The target was a zinc finger CHC2-type domain-containing protein from Betaproteobacteria.

Target sequence: MNTARFERSTLPDPVAYFNREGLRLVGRGRWRSVVCPFHDDARPSLRVNVDTGAYKCMACGAKGGDVLAFHRQRHGLSFVQAARDLGAMA

Starting antibody Fv, numbered sequentially along each chain: VH: EVQLVESGGGLVQPGGSLRLSCVASGLKSAGAYMSWVRQAPGKGLEWVSAIEIGSGKAYYSDSVKGRFTISRDSSMNTLYLQMDSLRVEDTAVYFCARRGFPLSDGSGSFAGGFLYWGQGTLVTVSS VL: QSVVTQPPSVSAAPGQKVTISCSGGSFNIGDYDMSWYQQLPGTAPKLLIYDNNKRPSGIPDRFSGSKSGTSATLDITGLQTGDEADYYCGTVINPRGETVFGGGTKLTVL

In silico complex, binder last:
């Protein structure tokens, strides 16, 4: 590759991503729920848009706009590290 | 708030074993990682091991893999480091540590650095 | 040796400014978010800077961090005798939380 750059269209599908992370999405439709990894709660309080990867926890307030933001927040990665790990750097 | 207190350090012969404990308060996130970081006398900081509290999945530096085992109790309040086949180069102060979790204002991440540290416990491996 | 390099020591007078660098040869610091820690003698490390330039609550703004190219920098202004400590940079290198630390810099305030 000549110059690596971020390409949002290459981010993994949100459902596949959450399965890969071991986070079980429950429910049906565009917005589903998962047990939030950002606070101690047995209830699936994290809402996830399976089309965009946007998320918000109704209990602790963790939020972001896509699976890249989630990956960064959960694993403490820089933008470049997370994009590489998700296969989104050209 | 998170408070971390280590114990179990002491003097041990090479080849011996020792079990460290870290009692944590305020820590219960399923996605949180707890870590052990060590510091040999006069030397710098070295990451040793981490465990994901919810799943119990554990990770190790190459220098301790196969000899050290990190775990937590069923209440998830106490973190352990079982150290077997100890070597002189394992002599260090061992800290338990946790990265920051600054979600109340919508900023930060688990990678905000090690915000919480215990006081450390000294392990000396010597004949 | 650490894959991340810091000068072994720096010194300056009270009220002065000091800069501590953190760099990696083949370890490209430009790809990582850097943290800085202060370790006073006989104590645990204390987080000063995370995500390159952010301060946790309670850290005064005379401590600042930056990153340019393949180097990270901690600046300390208005030096006080209580700033005499060891300083470490560090970064998370994978999703499992594995962390690499610099070798440390001893700051002497004269």
């Amino acid at each position: 590759m000549n110059t690596a750059r971020f390409e949002r269209s290459t981010l993994p599908d949100p459902v596949a991503y959450f399965n890969r992370e071991g986070l079980r999405l429950v429910g049906r439709g565009r917005w589903r729920s998962v047990v939030c990894p950002f606070h101690d709660d047995a209830r699936p309080s994290l809402r996830v848009n399976v089309d965009t990867g946007a998320y918000k926890c109704m209990a602790c307030g963790a939020k972001g706009g896509d699976v890249l933001a989630f990956h960064r927040q959960r694993h403490g990665l820089s933008f470049v590290q997370a994009a590489r790990d998700l296969g989104a750097m050209a | 708030e998170v408070q971390l207190v280590e114990s179990g350090g002491g003097l041990v012969q090479p080849g011996g074993s020792l079990r460290l404990s870290c009692v944590a308060s305020g820590l219960k996130s399923a996605g949180a990682y707890m870590s052990w970081v060590r510091q040999a006398p006069g030397k710098g900081l070295e990451w040793v091991s981490a465990i994901e509290i919810g799943s119990g999945k554990a990770y190790y530096s190459d220098s301790v893999k196969g000899r050290f085992t990190i775990s937590r109790d069923s209440s998830m309040n106490t973190l352990y480091l079982q150290m077997d086949s100890l070597r002189v180069e394992d002599t260090a102060v061992y800290f338990c540590a946790r990265r920051g979790f600054p979600l109340s204002d919508g900023s930060g991440s688990f990678a905000g650095g090690f915000l919480y540290w215990g006081q450390g416990t000294l392990v000396t491996v010597s004949s | 040796q650490s894959v991340v390099t810091q000068p072994p020591s720096v010194s300056a007078a009270p009220g002065q400014k000091v800069t501590i660098s953190c760099s990696g040869g083949s370890f490209n610091i430009g790809d990582y978010d850097m943290s800085w820690y202060q370790q006073l003698p006989g104590t645990a490390p204390k987080l000063l800077i995370y995500d390159n330039n952010k301060r946790p609550s309670g850290i005064p703004d005379r401590f600042s961090g930056s990153k340019s190219g393949t180097s990270a920098t901690l600046d300390i202004t208005g030096l006080q005798t209580g700033d005499e400590a060891d300083y470490y940079c560090g970064t998370v290198i994978n999703p499992r939380g594995e962390t690499v630390f610099g070798g440390g810099t001893k700051l002497t305030v004269l």

All the structures and binding outcomes I describe were computed predictions, not measurements.

## Design 1

Heavy-chain L103P + light-chain P95S was likely a setback. Heavy-chain L103 had grazed target C60, whereas proline made no lasting contact. Light-chain S95 kept the backbone hydrogen bond and packing with target H75, but traded contact with target L77 for a hydrogen bond to D85. I couldn't separate the two effects, and the starting design remained the incumbent.

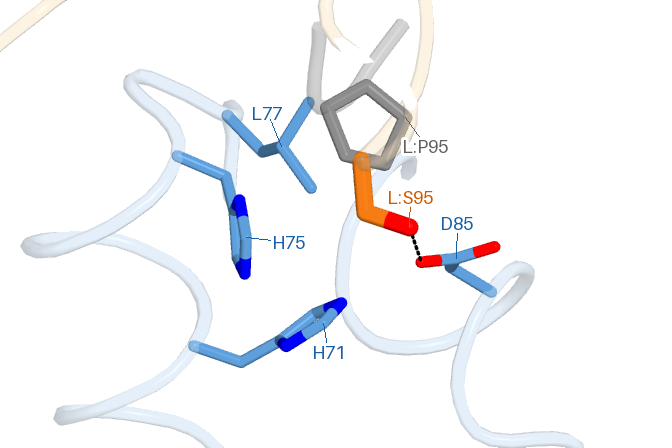
Light-chain P95S, with the old side chain gray, the new one orange, and target H71, H75, L77 and D85 blue. In every panel, a dashed line is a polar contact in that particular model; a bond that most other predictions lack is treated as absent in the text.

## Design 2

Predicted affinity for the heavy-chain Y33D + light-chain V92S variant went down sharply. Heavy-chain Y33 had brushed target H75, and the backbone of light-chain V92 had hydrogen-bonded to target Q81. Both side chains became smaller and more polar, but the variant couldn't be placed reliably, leaving no new contacts to interpret.

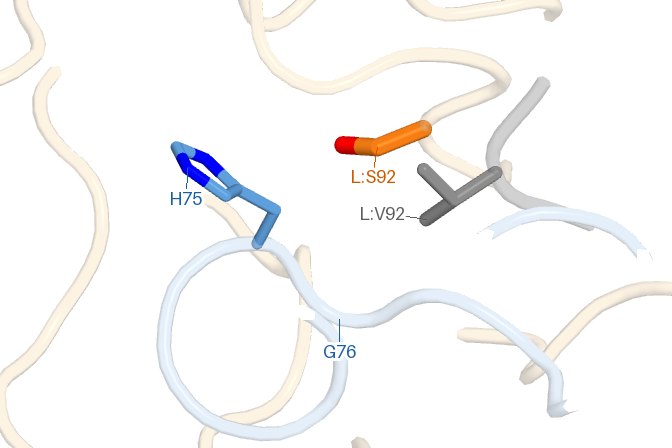
Light-chain V92S, with target H75 and G76.

## Design 3

What heavy-chain S109Y + light-chain D33S produced was weaker predicted binding. The tyrosine rested against target R72, Q73 and G76, where serine had made only slight contact. Meanwhile, light-chain position 33 lost its salt bridge to target R72, and heavy-chain F110 left target F38. I suspect the added packing couldn't repay those losses.

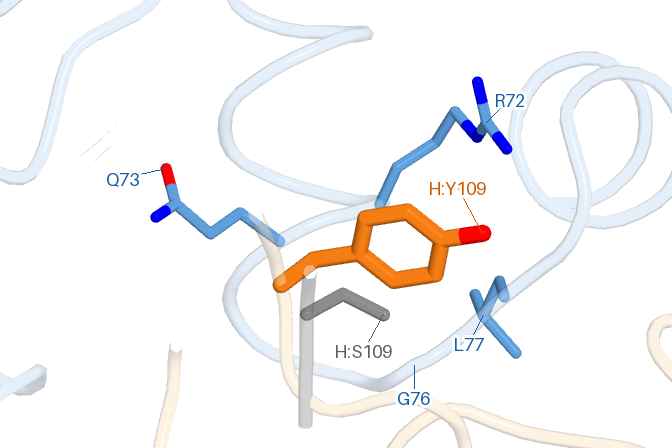
Heavy-chain S109Y, with target R72, Q73, G76 and L77.

## Design 4

I'd call heavy-chain S29Y + light-chain V92P a big loser for predicted binding. Heavy-chain S29 had hydrogen-bonded to the target backbone at P37 and H39, and the light-chain V92 backbone to target Q81. Proline restricts the backbone and lacks an amide hydrogen, so it may have disturbed that loop, but no trustworthy pose emerged to support the idea.

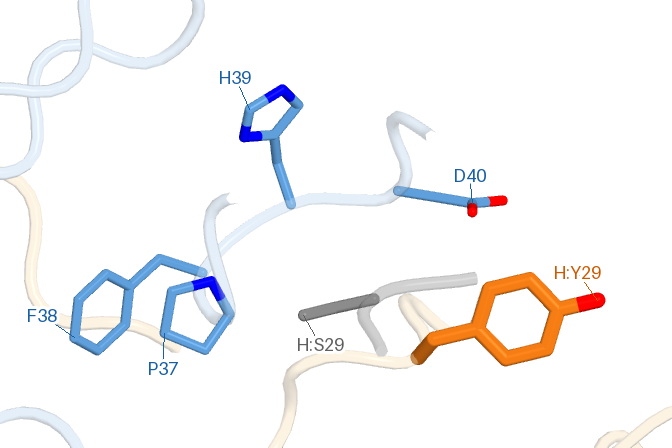
Heavy-chain S29Y, with target P37, F38, H39 and D40.

## Design 5

In silico, heavy-chain S109I + light-chain P95S raised affinity for the target, and this became the incumbent. Heavy-chain S109 had skimmed target R72 and Q73, and isoleucine skimmed only Q73. Light-chain S95 held on to target H75 but gave up L77. Those contacts didn't explain the gain. P95S had also appeared in the unsuccessful first design, so the accompanying mutation evidently mattered.

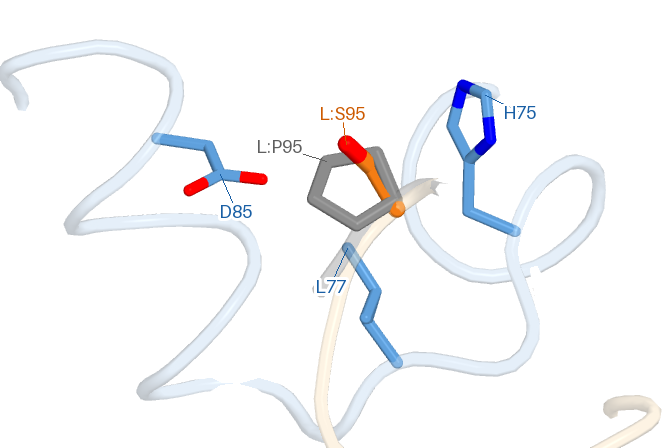
Light-chain P95S, with target H75, L77 and D85.

## Design 6

Carrying heavy-chain Y33F+I53M, the binder formed a weaker modelled interaction than the incumbent did. In the new incumbent, heavy-chain Y33 hydrogen-bonded to target H75. Phenylalanine, lacking the hydroxyl, merely grazed target R74. Methionine lost isoleucine's faint contacts with target P37, H39 and D40, and the binder moved. The missing hydrogen bond was a plausible cause, though it wasn't tested alone.

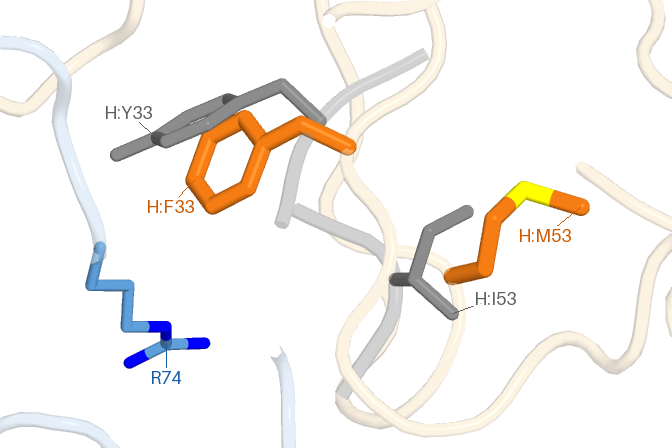
Heavy-chain Y33F+I53M, with target R74 and the old binder overlaid on the new pose.

## Design 7

Heavy-chain A111V + light-chain S95N was likely a wash. Neither alanine nor valine at heavy-chain 111 engaged the target consistently, and asparagine reproduced serine's packing and backbone hydrogen bond with target H75. Swapping small polar side chains apparently left that bond undisturbed. The incumbent stayed.

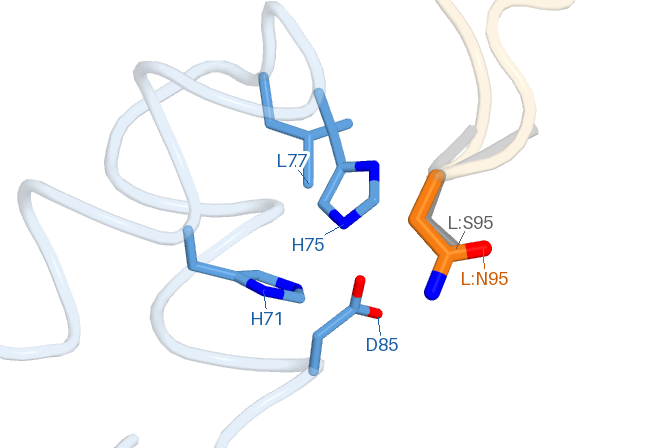
Light-chain S95N, with target H71, H75, L77 and D85.

## Design 8

Predicted affinity for the heavy-chain F110N+A111Q variant fell steeply. The phenylalanine had lain against target Q73, while asparagine instead met target R74 and hydrogen-bonded to its backbone. The glutamine just reached target G76, and the binder settled differently. New polar contacts, it seemed, were a poor exchange for the aromatic ring and the earlier fit.

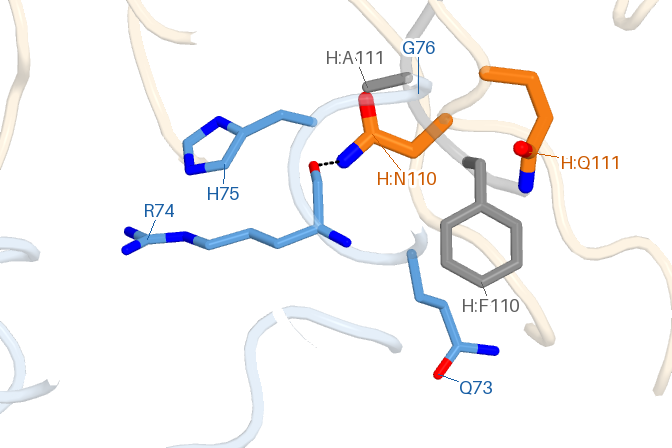
Heavy-chain F110N+A111Q, with target Q73 through G76 and the old binder overlaid on the new pose.

## Design 9

What heavy-chain G112S + light-chain S95Y produced, by prediction, was weaker binding. Heavy-chain 112 brushed target G76 both before and after. The light-chain tyrosine still leaned on target H75, but the backbone hydrogen bond disappeared and the binder was displaced. The ring may have been too bulky, or the heavy-chain loop may have needed glycine's flexibility.

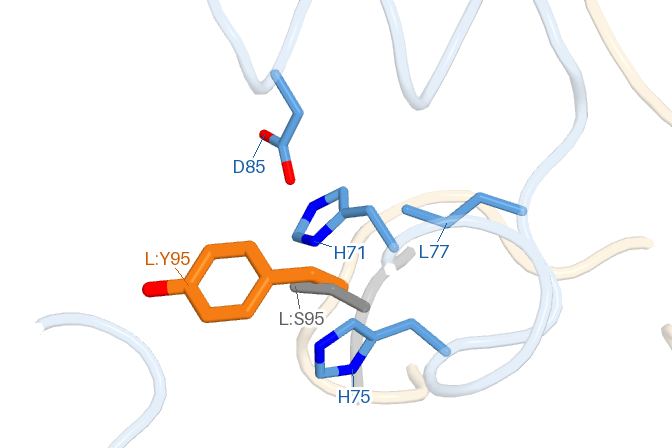
Light-chain S95Y, with target H71, H75, L77 and D85.

## Design 10

I'd call heavy-chain A32D+F110Y a loser for computed binding. The tyrosine preserved the ring's contact with target Q73 and added a hydrogen bond to the backbone of target R72. But where alanine had nestled against target R74, aspartate formed no salt bridge and only grazed target P37. Perhaps an unpaired charge cost more than the new bond returned.

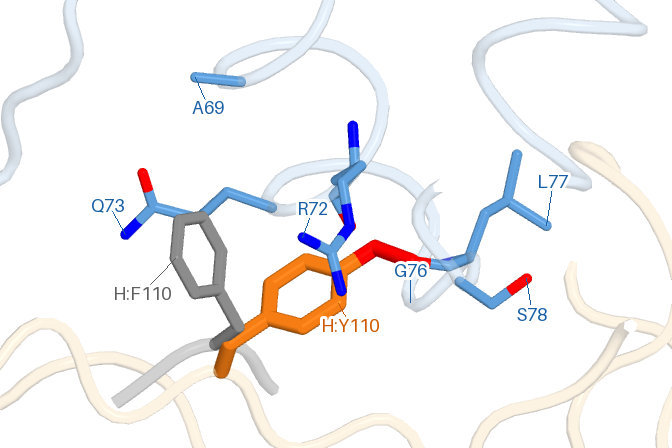
Heavy-chain F110Y, with target residues including R72, Q73 and G76.

## Design 11

In silico, heavy-chain S55D + light-chain D31Y lowered affinity greatly. Light-chain 31 kept its backbone hydrogen bond to target S78 but lost its contact with V80 and its salt bridge to R84, which a neutral tyrosine cannot supply. Heavy-chain 55 swapped a glancing contact with target R74 for others at R20, E21 and G22. The lost charge pair was my main suspect.

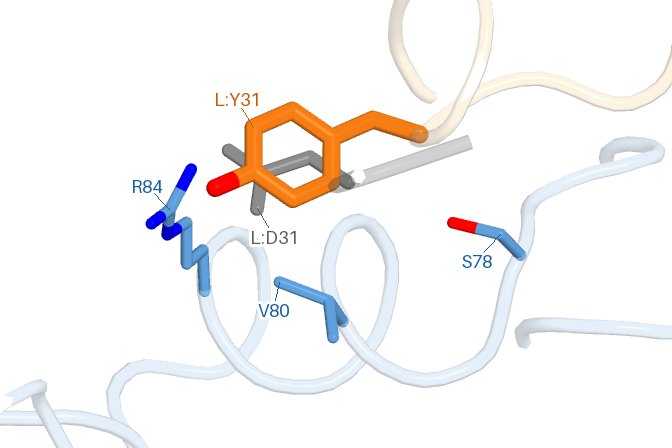
Light-chain D31Y, with target S78, V80 and R84.

## Design 12

Carrying heavy-chain F101M + light-chain D33T, the binder formed a far weaker predicted interaction than the incumbent did. Methionine reached target F38, whereas the incumbent's phenylalanine had no stable partner. Threonine stayed against target S78 but replaced the salt bridge to target R72 with a hydrogen bond to the G76 backbone. The binder also moved, separating heavy-chain Y33 and F110 from their contacts with target H75 and Q73. As in design 3, losing the aspartate may have been costly.

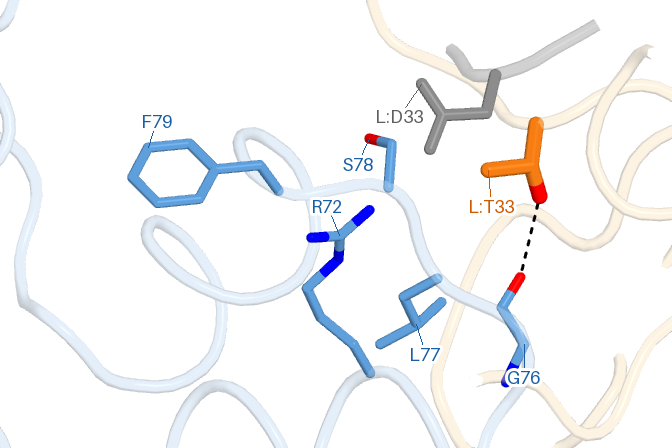
Light-chain D33T, with target residues including R72, G76 and S78.

## Design 13

Heavy-chain A32R+G112Y was likely a major setback. The alanine had sat against target R74, and the glycine had lightly touched target G76. No dependable complex emerged, so I could only guess that the large replacements crowded the interface, or that the new arginine repelled target R74.

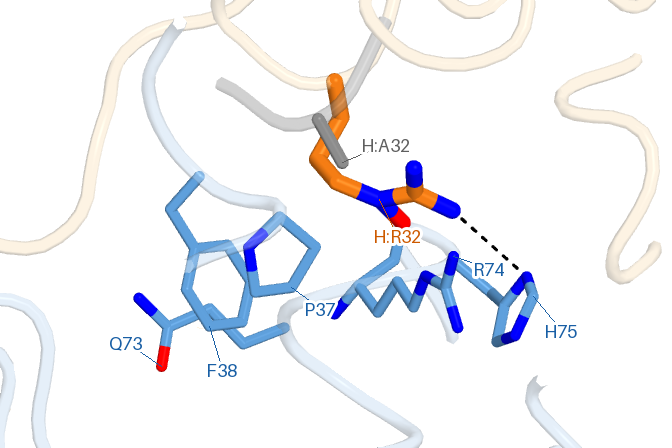
Heavy-chain A32R, with target residues including P37, R74 and H75.

## Design 14

Predicted affinity for the heavy-chain S29Y+G54V variant went up, making it the incumbent. The serine had only skimmed target F38, H39 and D40, whereas tyrosine settled against target C60. The glycine had grazed target P37, whereas valine fitted against both V35 and P37. Elsewhere, heavy-chain A32 gained contact with target P37, heavy-chain framework residue M76 met target D40, and heavy-chain R98 formed a salt bridge with that aspartate.

Covering more nonpolar surface plausibly helped, though neither mutation could claim the credit alone. S29Y had also been in design 4, so a failed pair hadn't ruled out both its members.

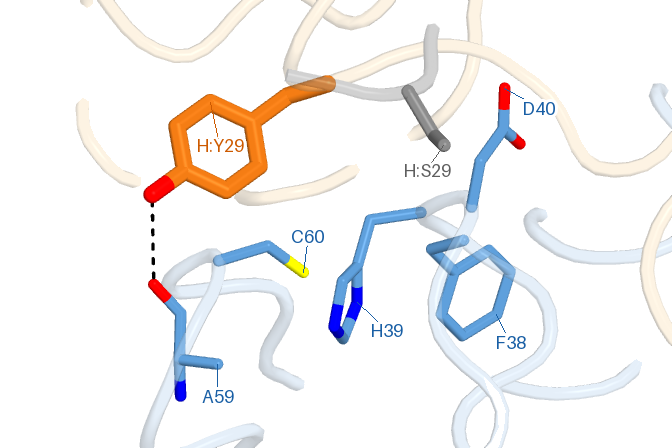
Heavy-chain S29Y, with target F38, H39, D40, A59 and C60.

## Design 15

What heavy-chain A32S+S107G produced was much weaker modelled binding. Alanine had fitted against target P37 and R74, but serine retained only a faint touch on R74. The new glycine lost a marginal contact with target K63. The binder shifted, parting heavy-chain M76 from target D40 and light-chain V92 from target G76. A hydroxyl may have suited the alanine's site poorly, or glycine may have loosened CDR-H3.

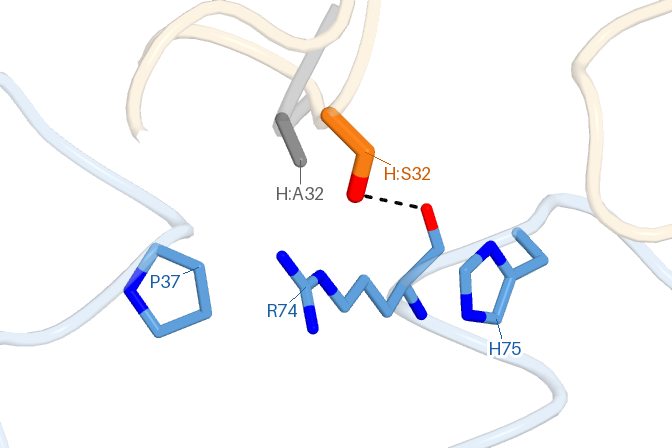
Heavy-chain A32S, with target P37, R74 and H75.

## What the predictions favored

The best binder was design 14, carrying heavy-chain S29Y+G54V+S109I and light-chain P95S. It was predicted to be far better than the start, with moderate confidence in its interface.

Final sequence: VH: EVQLVESGGGLVQPGGSLRLSCVASGLKYAGAYMSWVRQAPGKGLEWVSAIEIVSGKAYYSDSVKGRFTISRDSSMNTLYLQMDSLRVEDTAVYFCARRGFPLSDGSGIFAGGFLYWGQGTLVTVSS VL: QSVVTQPPSVSAAPGQKVTISCSGGSFNIGDYDMSWYQQLPGTAPKLLIYDNNKRPSGIPDRFSGSKSGTSATLDITGLQTGDEADYYCGTVINSRGETVFGGGTKLTVL

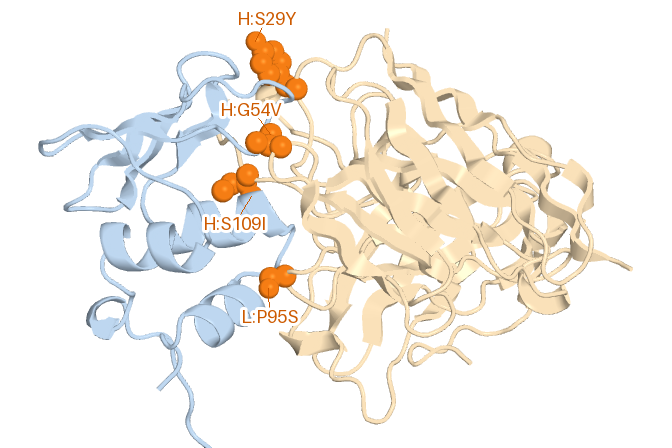
The final complex, with the target pale blue, the binder pale orange, and side chains changed from the start as orange spheres.

So what did this target want? The predictions favored acidic side chains facing its arginines: light-chain D31 at target R84, light-chain D33 at target R72, and the never-mutated heavy-chain E52 at target R74. Heavy-chain R98 supplied the opposite charge for target D40.

They also favored close packing around the target's cysteine-bearing loops, with aromatic heavy-chain Y29 at target C60, nonpolar heavy-chain V54 at target V35 and P37, and small heavy-chain A32 against target P37 and R74. Along the neighboring helix, the best design kept heavy-chain F110's ring on target Q73 and heavy-chain Y33's hydrogen bond to target H75. Light-chain 95 held that histidine through its backbone, with serine or asparagine apparently serving equally well.

Because mutations came in pairs, my cautions are inferences. The predictions argued against removing those light-chain aspartates, putting polar or charged residues at heavy-chain 32, replacing heavy-chain Y33, heavy-chain F110 or light-chain V92, enlarging heavy-chain G112, and placing a bulky ring at light-chain 95.